How can a small helical protein grip a surface where greasy methionine and leucine side chains lie among charged groups and exposed backbone? It has to cover the nonpolar patches without stranding the polar atoms beside them. The target here is ModA, a molybdate-binding protein from Vibrionales.

Target sequence: MKKLATLITLALTTSLSSTHLLAAEKLRVYAASSMTNAVNLLVDEFEKDHSVDVIPVYASTSSLVRQIERGASADIFISANEKWMTYLVDRKYVSSDNVTNLCENELVLISPKGIPVSLDISQGDQWTKLLTNERLAVGNTMSVPAGIYAKEALEALGVWDDVSERLAPSNNVRMALALVERNEAKLGIVYKTDALLSKEVSLVETFPADLHTPIRYPVAKLSDKVVAEQFYTFLKSEKAKDTLNSFGFEVR

Starting binder, 66 residues: NEKLDIVNDAMNRVDEIFYLLIQLLEKADEDNKKIIEELIEIAFEIQKKLHKIYEKLYEEEEEEER

Structure prediction before any mutation:
Amino acid sequence: MKKLATLITLALTTSLSSTHLLAAEKLRVYAASSMTNAVNLLVDEFEKDHSVDVIPVYASTSSLVRQIERGASADIFISANEKWMTYLVDRKYVSSDNVTNLCENELVLISPKGIPVSLDISQGDQWTKLLTNERLAVGNTMSVPAGIYAKEALEALGVWDDVSERLAPSNNVRMALALVERNEAKLGIVYKTDALLSKEVSLVETFPADLHTPIRYPVAKLSDKVVAEQFYTFLKSEKAKDTLNSFGFEVR
Amino acid sequence: NEKLDIVNDAMNRVDEIFYLLIQLLEKADEDNKKIIEELIEIAFEIQKKLHKIYEKLYEEEEEEER
């Protein structure tokens, strides 16, 4: 009786000790869905050197912001634009001291793969020559963000009037990319991240970043967790920069 | 603005037409390739006209908001 009661007590104590195995600390990373592939690789690299369970949550930037406003347990937030990050800062969901620019996208001129194009983008006559009986694929220059950036850059170069009658303005940048991939448009203006994902286009030129509104991806540290500070610091590292660069982002 | 929405929907339809024509072009024999290229040119003409209408409506809306 005493020996059996002792064994049952020890077995219950051992079982309770086994159920208290330490779980890895959790880190919740809210990121714009456009960054899914880059953030997944950044998370994989971070987890190699840290005992942490990183839980990425991908959605539209506006949806993520609404979740944060409703009290979601986000530790890190990566916005697809400055507007929504400024919104959170103004509403005091994060201090501006805990916000930095993670990376930028770039605007690029592309051509179909295997068709060499040489162009001084500042010379309107060269645009006119290349686009004679040809088209420049862009997003709609009034409503599609990549198309709005394209118009800004072409206006800043002083060449808008040389190209505006030769546009193929699609309602999304993916169609502009597809028209160039299939050689239905001789040139296109898309994001560098779009161009690098394609195997059917060549990069002709990167538009200087000062020709258009910056295409920025700010990051915020939302919690005081040690692992949140570690991840935030990791995002500024040379390894994280190399990973972001491999997807076509620029880190300044 | 209901007019901008209608034109935008029409432009989305043209994008769908481009997608289908590009897929057909990938499979086409030489006879059908010529017909599909002509349809692509018509789609470009429609796209250009819709964009011009959109631009005019957009500028009118901006002037009314001033």

Structures and outcomes alike are computed, so every verdict comes from a model's view of the interface and none from an experiment. Each candidate makes one swap in the template, the best binder so far, and is compared with it.

How would swapping binder glutamate 55 to glutamine change engagement with the target?

Result: Predicted engagement weakens. In helix 2, either side chain rests against target Met142. The swap removes a negative charge while keeping nearly the same shape, but the contacts do not explain the loss. Glu55 stays.

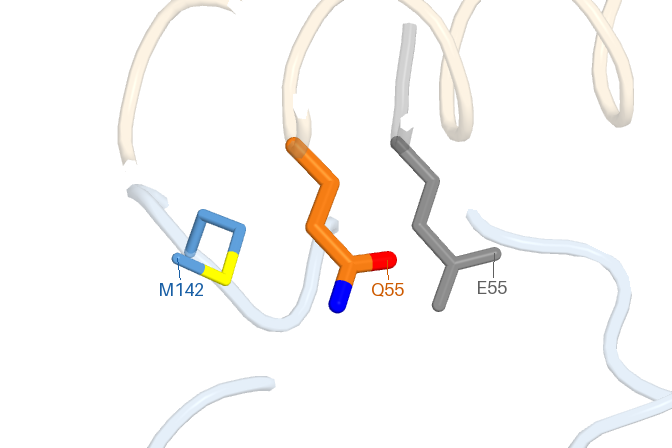
Glutamate 55 to glutamine beside target Met142, with the old side chain gray, the new one orange and target residues blue. The close-ups each come from a single predicted structure, whose polar contacts are dashed; the text follows the consensus of the predictions, so the two can differ.

Is swapping binder phenylalanine 44 to valine expected to increase affinity?

Result: No; a large decrease is expected. From helix 2, the phenylalanine ring lies against target Arg135, Ala168, Leu179 and Glu184. With valine, the model finds no reliable placement for the binder. A short, branched side chain probably cannot span this patch.

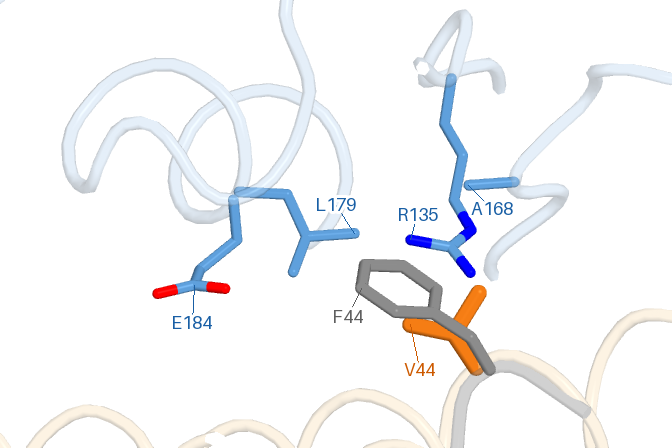
Phenylalanine 44 to valine, laid onto the earlier design's pose, with target Arg135, Ala168, Leu179 and Glu184.

What does swapping binder asparagine 8 to aspartate mean for binding?

Result: Enhanced binding is predicted. In helix 1, asparagine hydrogen-bonds to target Asn171. Aspartate keeps that link, adds a hydrogen bond to target Ser63 and leans against target Arg66. A negative group plausibly suits a hydroxyl donor and a nearby positive charge. Binder Tyr19 also meets target Met175, while binder Gln47 loses a hydrogen bond to the backbone of target Pro169. This candidate becomes the template.

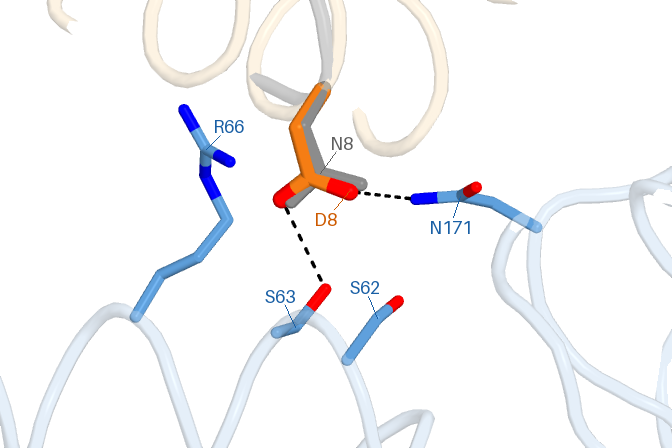
Asparagine 8 to aspartate, with the old binder laid onto the new pose, near target Ser63, Arg66 and Asn171.

How would swapping binder glutamine 47 to leucine affect engagement?

Result: Predicted engagement weakens sharply. This helix 2 glutamine lies along target Ala168 and Pro169 and hydrogen-bonds to target Ser170. The leucine variant yields no trustworthy complex. Its branched, nonpolar tip may be a poor match for a strand with exposed polar atoms.

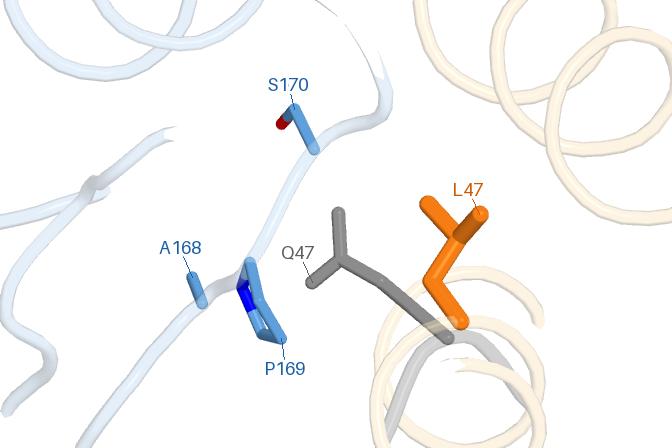
Glutamine 47 to leucine, laid onto the earlier design's pose, with target Ala168, Pro169 and Ser170.

Should swapping binder phenylalanine 44 to tryptophan raise affinity?

Result: No; a large decrease is expected. The model cannot place this candidate with confidence. Tryptophan remains aromatic, but its double ring may be too bulky for the space phenylalanine occupies among target Arg135, Ala168, Leu179 and Glu184.

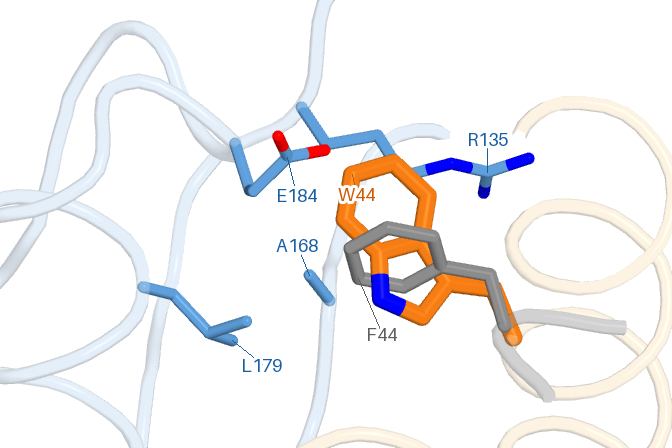
Phenylalanine 44 to tryptophan, with target Arg135, Ala168, Leu179 and Glu184.

What follows for binding from swapping binder tyrosine 58 to valine?

Result: Predicted binding is essentially unaltered. Toward the end of helix 2, tyrosine touches target Met142 and hydrogen-bonds to target Lys83. Valine keeps only the methionine contact, suggesting that the hydrogen bond adds little. The template keeps Tyr58.

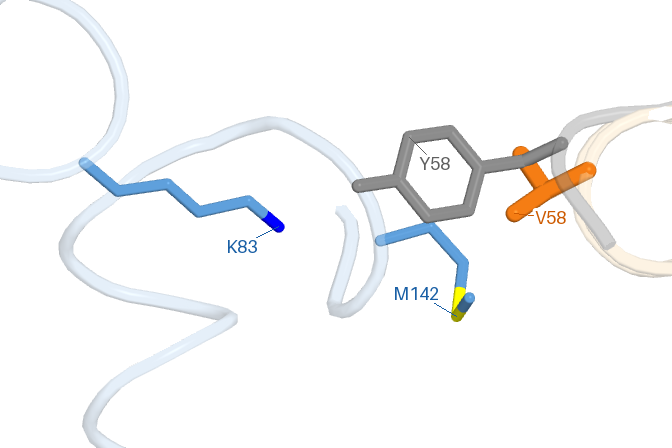
Tyrosine 58 to valine, with target Lys83 and Met142.

How would swapping binder isoleucine 22 to phenylalanine change engagement?

Result: Predicted engagement strengthens. From helix 1, isoleucine reaches only target Arg182, whereas phenylalanine also meets target Leu179 and Glu184. The broader ring probably covers more of the leucine and the carbon stems of its charged neighbours. The gain comes even though binder Ile40 loses touch with target Glu184 and binder Gln47 loses its hydrogen bond to target Ser170. The template now carries Asp8 and Phe22.

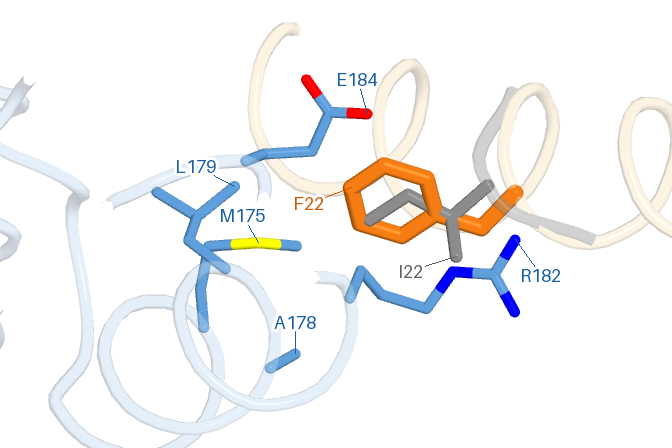
Isoleucine 22 to phenylalanine, with target Leu179, Arg182 and Glu184.

Is swapping binder glutamate 16 to asparagine expected to increase affinity?

Result: No; little change is expected. Neither residue at this helix 1 position makes lasting contact with the target, which probably explains why the charge can go. Glu16 stays.

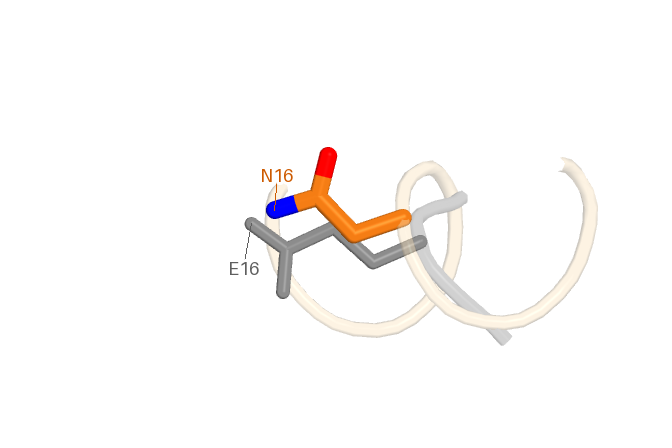
Glutamate 16 to asparagine, with no target residue close enough to draw.

What is the binding consequence of swapping binder lysine 48 to phenylalanine?

Result: Predicted binding stays about the same. In helix 2, lysine donates a hydrogen bond to the backbone of target Glu165. Phenylalanine instead rests against target Glu165 and Leu167, and binder His51 loses a hydrogen bond to the backbone of target Thr141. The new packing may simply offset the lost polar links. Lys48 stays.

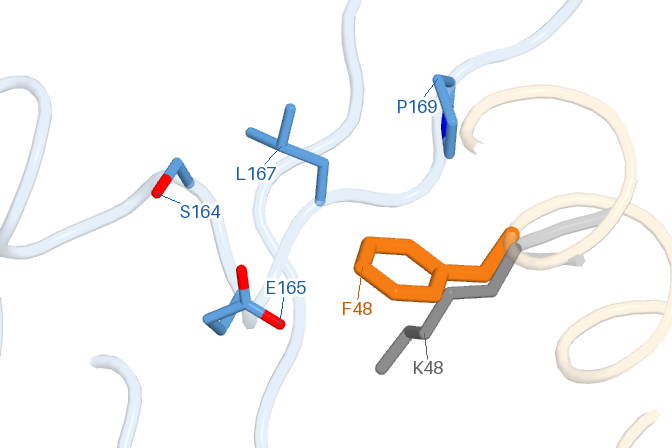
Lysine 48 to phenylalanine, with target Glu165 and Leu167.

How would swapping binder glutamate 41 to glutamine affect engagement?

Result: Predicted engagement is about unchanged. This helix 2 glutamate forms a salt bridge with target Arg135 but also sits near the negative target Glu184. Glutamine hydrogen-bonds to the arginine and removes the like-charge pairing, so weaker attraction and less repulsion may cancel. The template keeps Glu41.

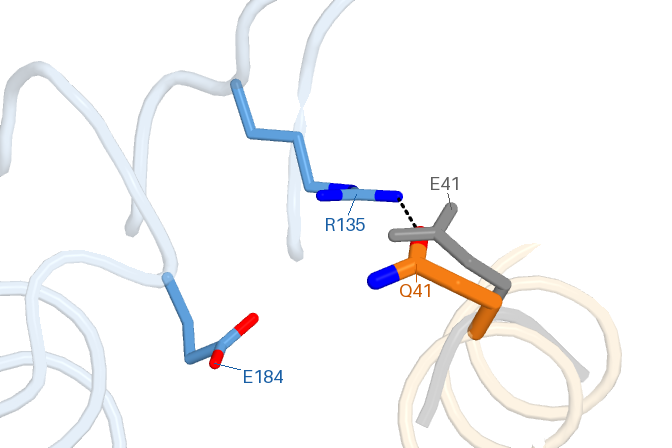
Glutamate 41 to glutamine, with target Arg135 and Glu184.

Should swapping binder aspartate 29 to glutamate raise affinity?

Result: No; little change is expected. The position lies in the loop between the binder's helices. Glutamate keeps the charge and adds one carbon, yet neither side chain settles against the target. Asp29 stays.

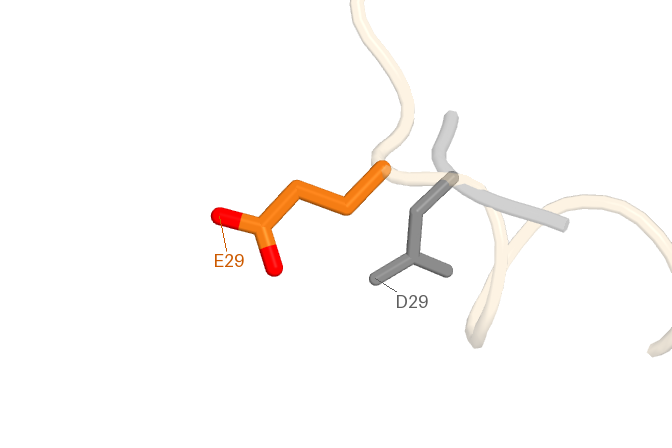
Aspartate 29 to glutamate, with no target residue close enough to draw.

What does swapping binder aspartate 15 to glutamine mean for binding?

Result: Greatly reduced binding is predicted. From helix 1, aspartate nestles against target Ser170, Asn171 and Met175, hydrogen-bonding to the backbone of Asn171 and to target Asn172. Glutamine retains only the methionine contact. Binder Gln47 regains hydrogen bonds to the target, without rescuing the candidate. This loop appears to suit a short, charged acceptor, although the swap alters length and charge together.

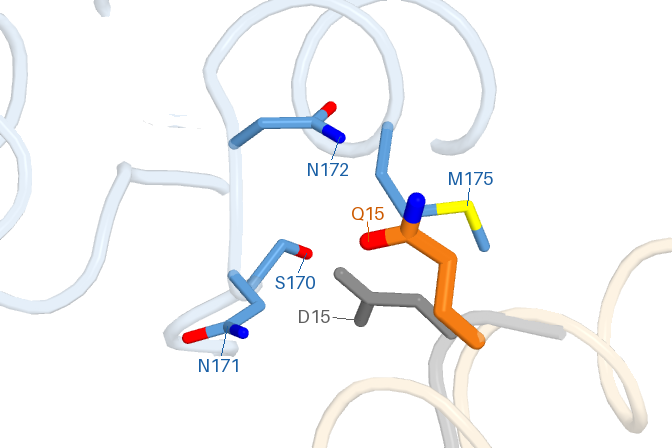
Aspartate 15 to glutamine, with target Ser170, Asn171, Asn172 and Met175.

How would swapping binder phenylalanine 44 to tryptophan change engagement now that the template carries Phe22?

Result: Predicted engagement again weakens sharply. This time there is a modelled complex to inspect. Tryptophan touches target Arg135 and Ala168 but misses Leu179 and Glu184, and binder Gln47 comes away from target Ala168. The larger ring covers fewer partners, which suggests a mismatch in shape.

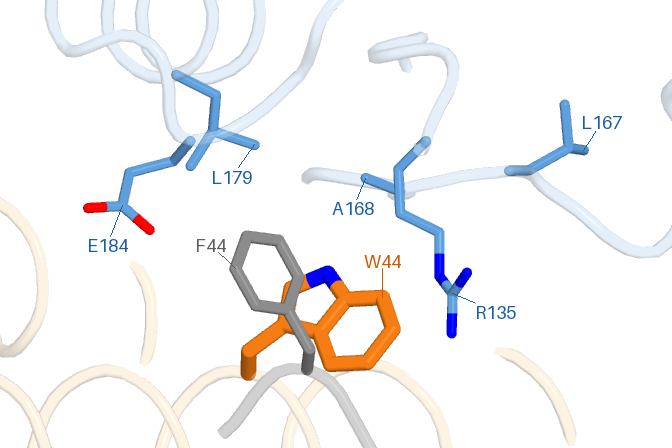
Phenylalanine 44 to tryptophan, with target Arg135, Ala168, Leu179 and Glu184.

Is swapping binder lysine 52 to arginine expected to increase affinity?

Result: No; little change is expected. In helix 2, lysine only grazes target Glu165, while arginine forms a salt bridge with it. An ion pair at the rim of an interface competes with water, which may be why this one earns so little. Lys52 stays.

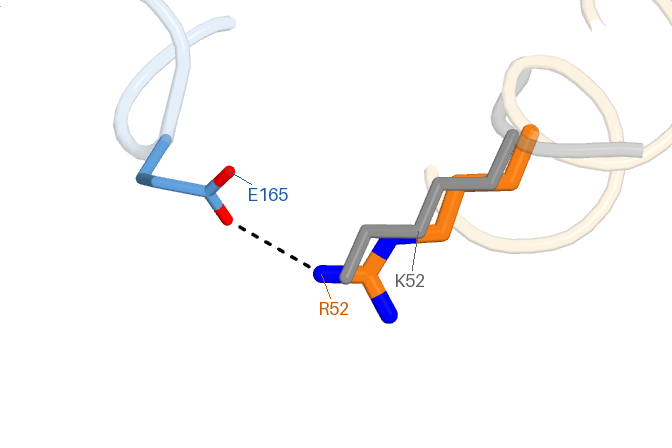
Lysine 52 to arginine, with target Glu165.

What follows for binding from swapping binder phenylalanine 44 to leucine?

Result: Reduced binding is predicted. Leucine keeps contact with target Arg135 and Leu179 but loses Ala168 and Glu184. A new salt bridge from binder Glu45 to target Arg135 does not make up the difference. The loss is milder than with valine or tryptophan, perhaps because leucine comes closest to filling the same space as phenylalanine without overfilling it.

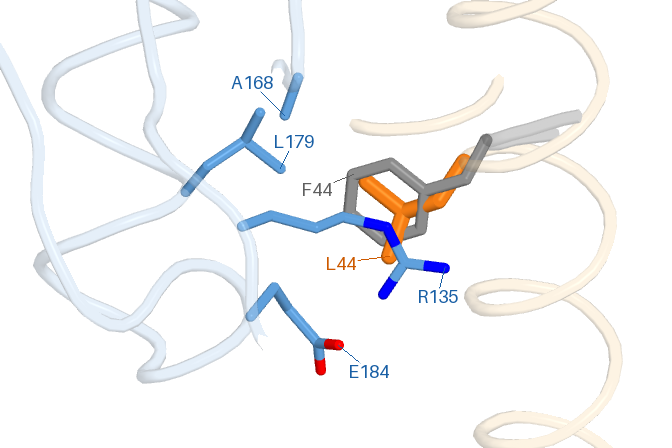
Phenylalanine 44 to leucine, with target Arg135, Ala168, Leu179 and Glu184.

How would swapping binder glutamine 47 to arginine affect engagement?

Result: Predicted engagement weakens sharply. Arginine gives up glutamine's packing against target Ala168 and Pro169, moving to target Ser170 and hydrogen-bonding to its backbone. Binder Asp15 also loses packing on target Asn171 and its hydrogen bond to target Asn172. The long, charged side chain seems to disturb that neighbouring network. Taken with the leucine result, this suggests a need for glutamine's particular size and neutral polarity.

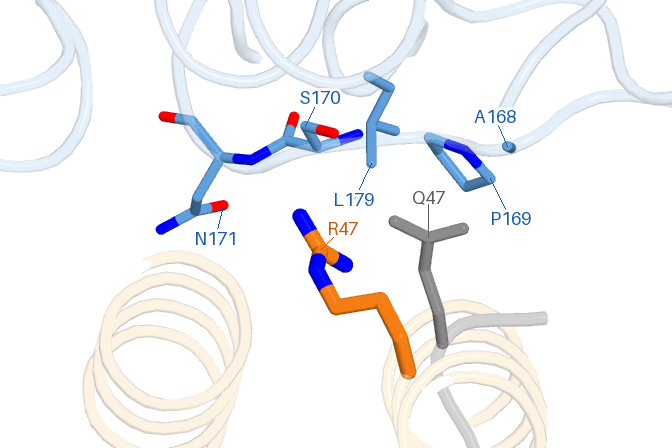
Glutamine 47 to arginine, with target Ala168, Pro169, Ser170 and Asn171.

The best design overall carries two swaps, asparagine 8 to aspartate and isoleucine 22 to phenylalanine. It has a confidently modelled interface and is predicted to bind better than the starting binder.

Final sequence: NEKLDIVDDAMNRVDEIFYLLFQLLEKADEDNKKIIEELIEIAFEIQKKLHKIYEKLYEEEEEEER

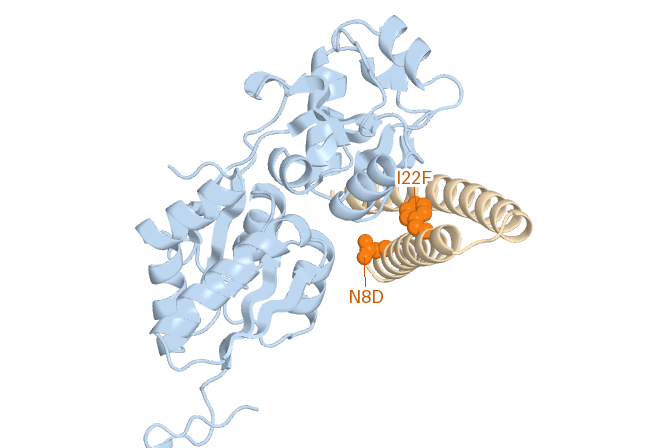
The whole final complex, with the target pale blue, the binder pale orange and the side chains that differ from the start as orange spheres.

What does this target want from a binder? The predictions favor well-fitted rings around target Leu179: phenylalanine at binder positions 22 and 44. They favor short acidic side chains around target Asn171, with binder Asp8 also reaching target Ser63 and binder Asp15 reaching target Asn172. Between these patches they favor binder Gln47, lying along target Ala168 and Pro169. Glutamate is also preferred to glutamine at binder position 55, for reasons the contacts leave open.

The predictions argue against shrinking or enlarging binder Phe44, replacing Asp15 with a longer, neutral side chain, or making Gln47 greasy or positively charged. Binder positions 16, 29, 41, 48, 52 and 58 tolerate the swaps tried but gain nothing clear, even from a new salt bridge. In these models, close fit at the central positions counts for more than extra contacts at the rim.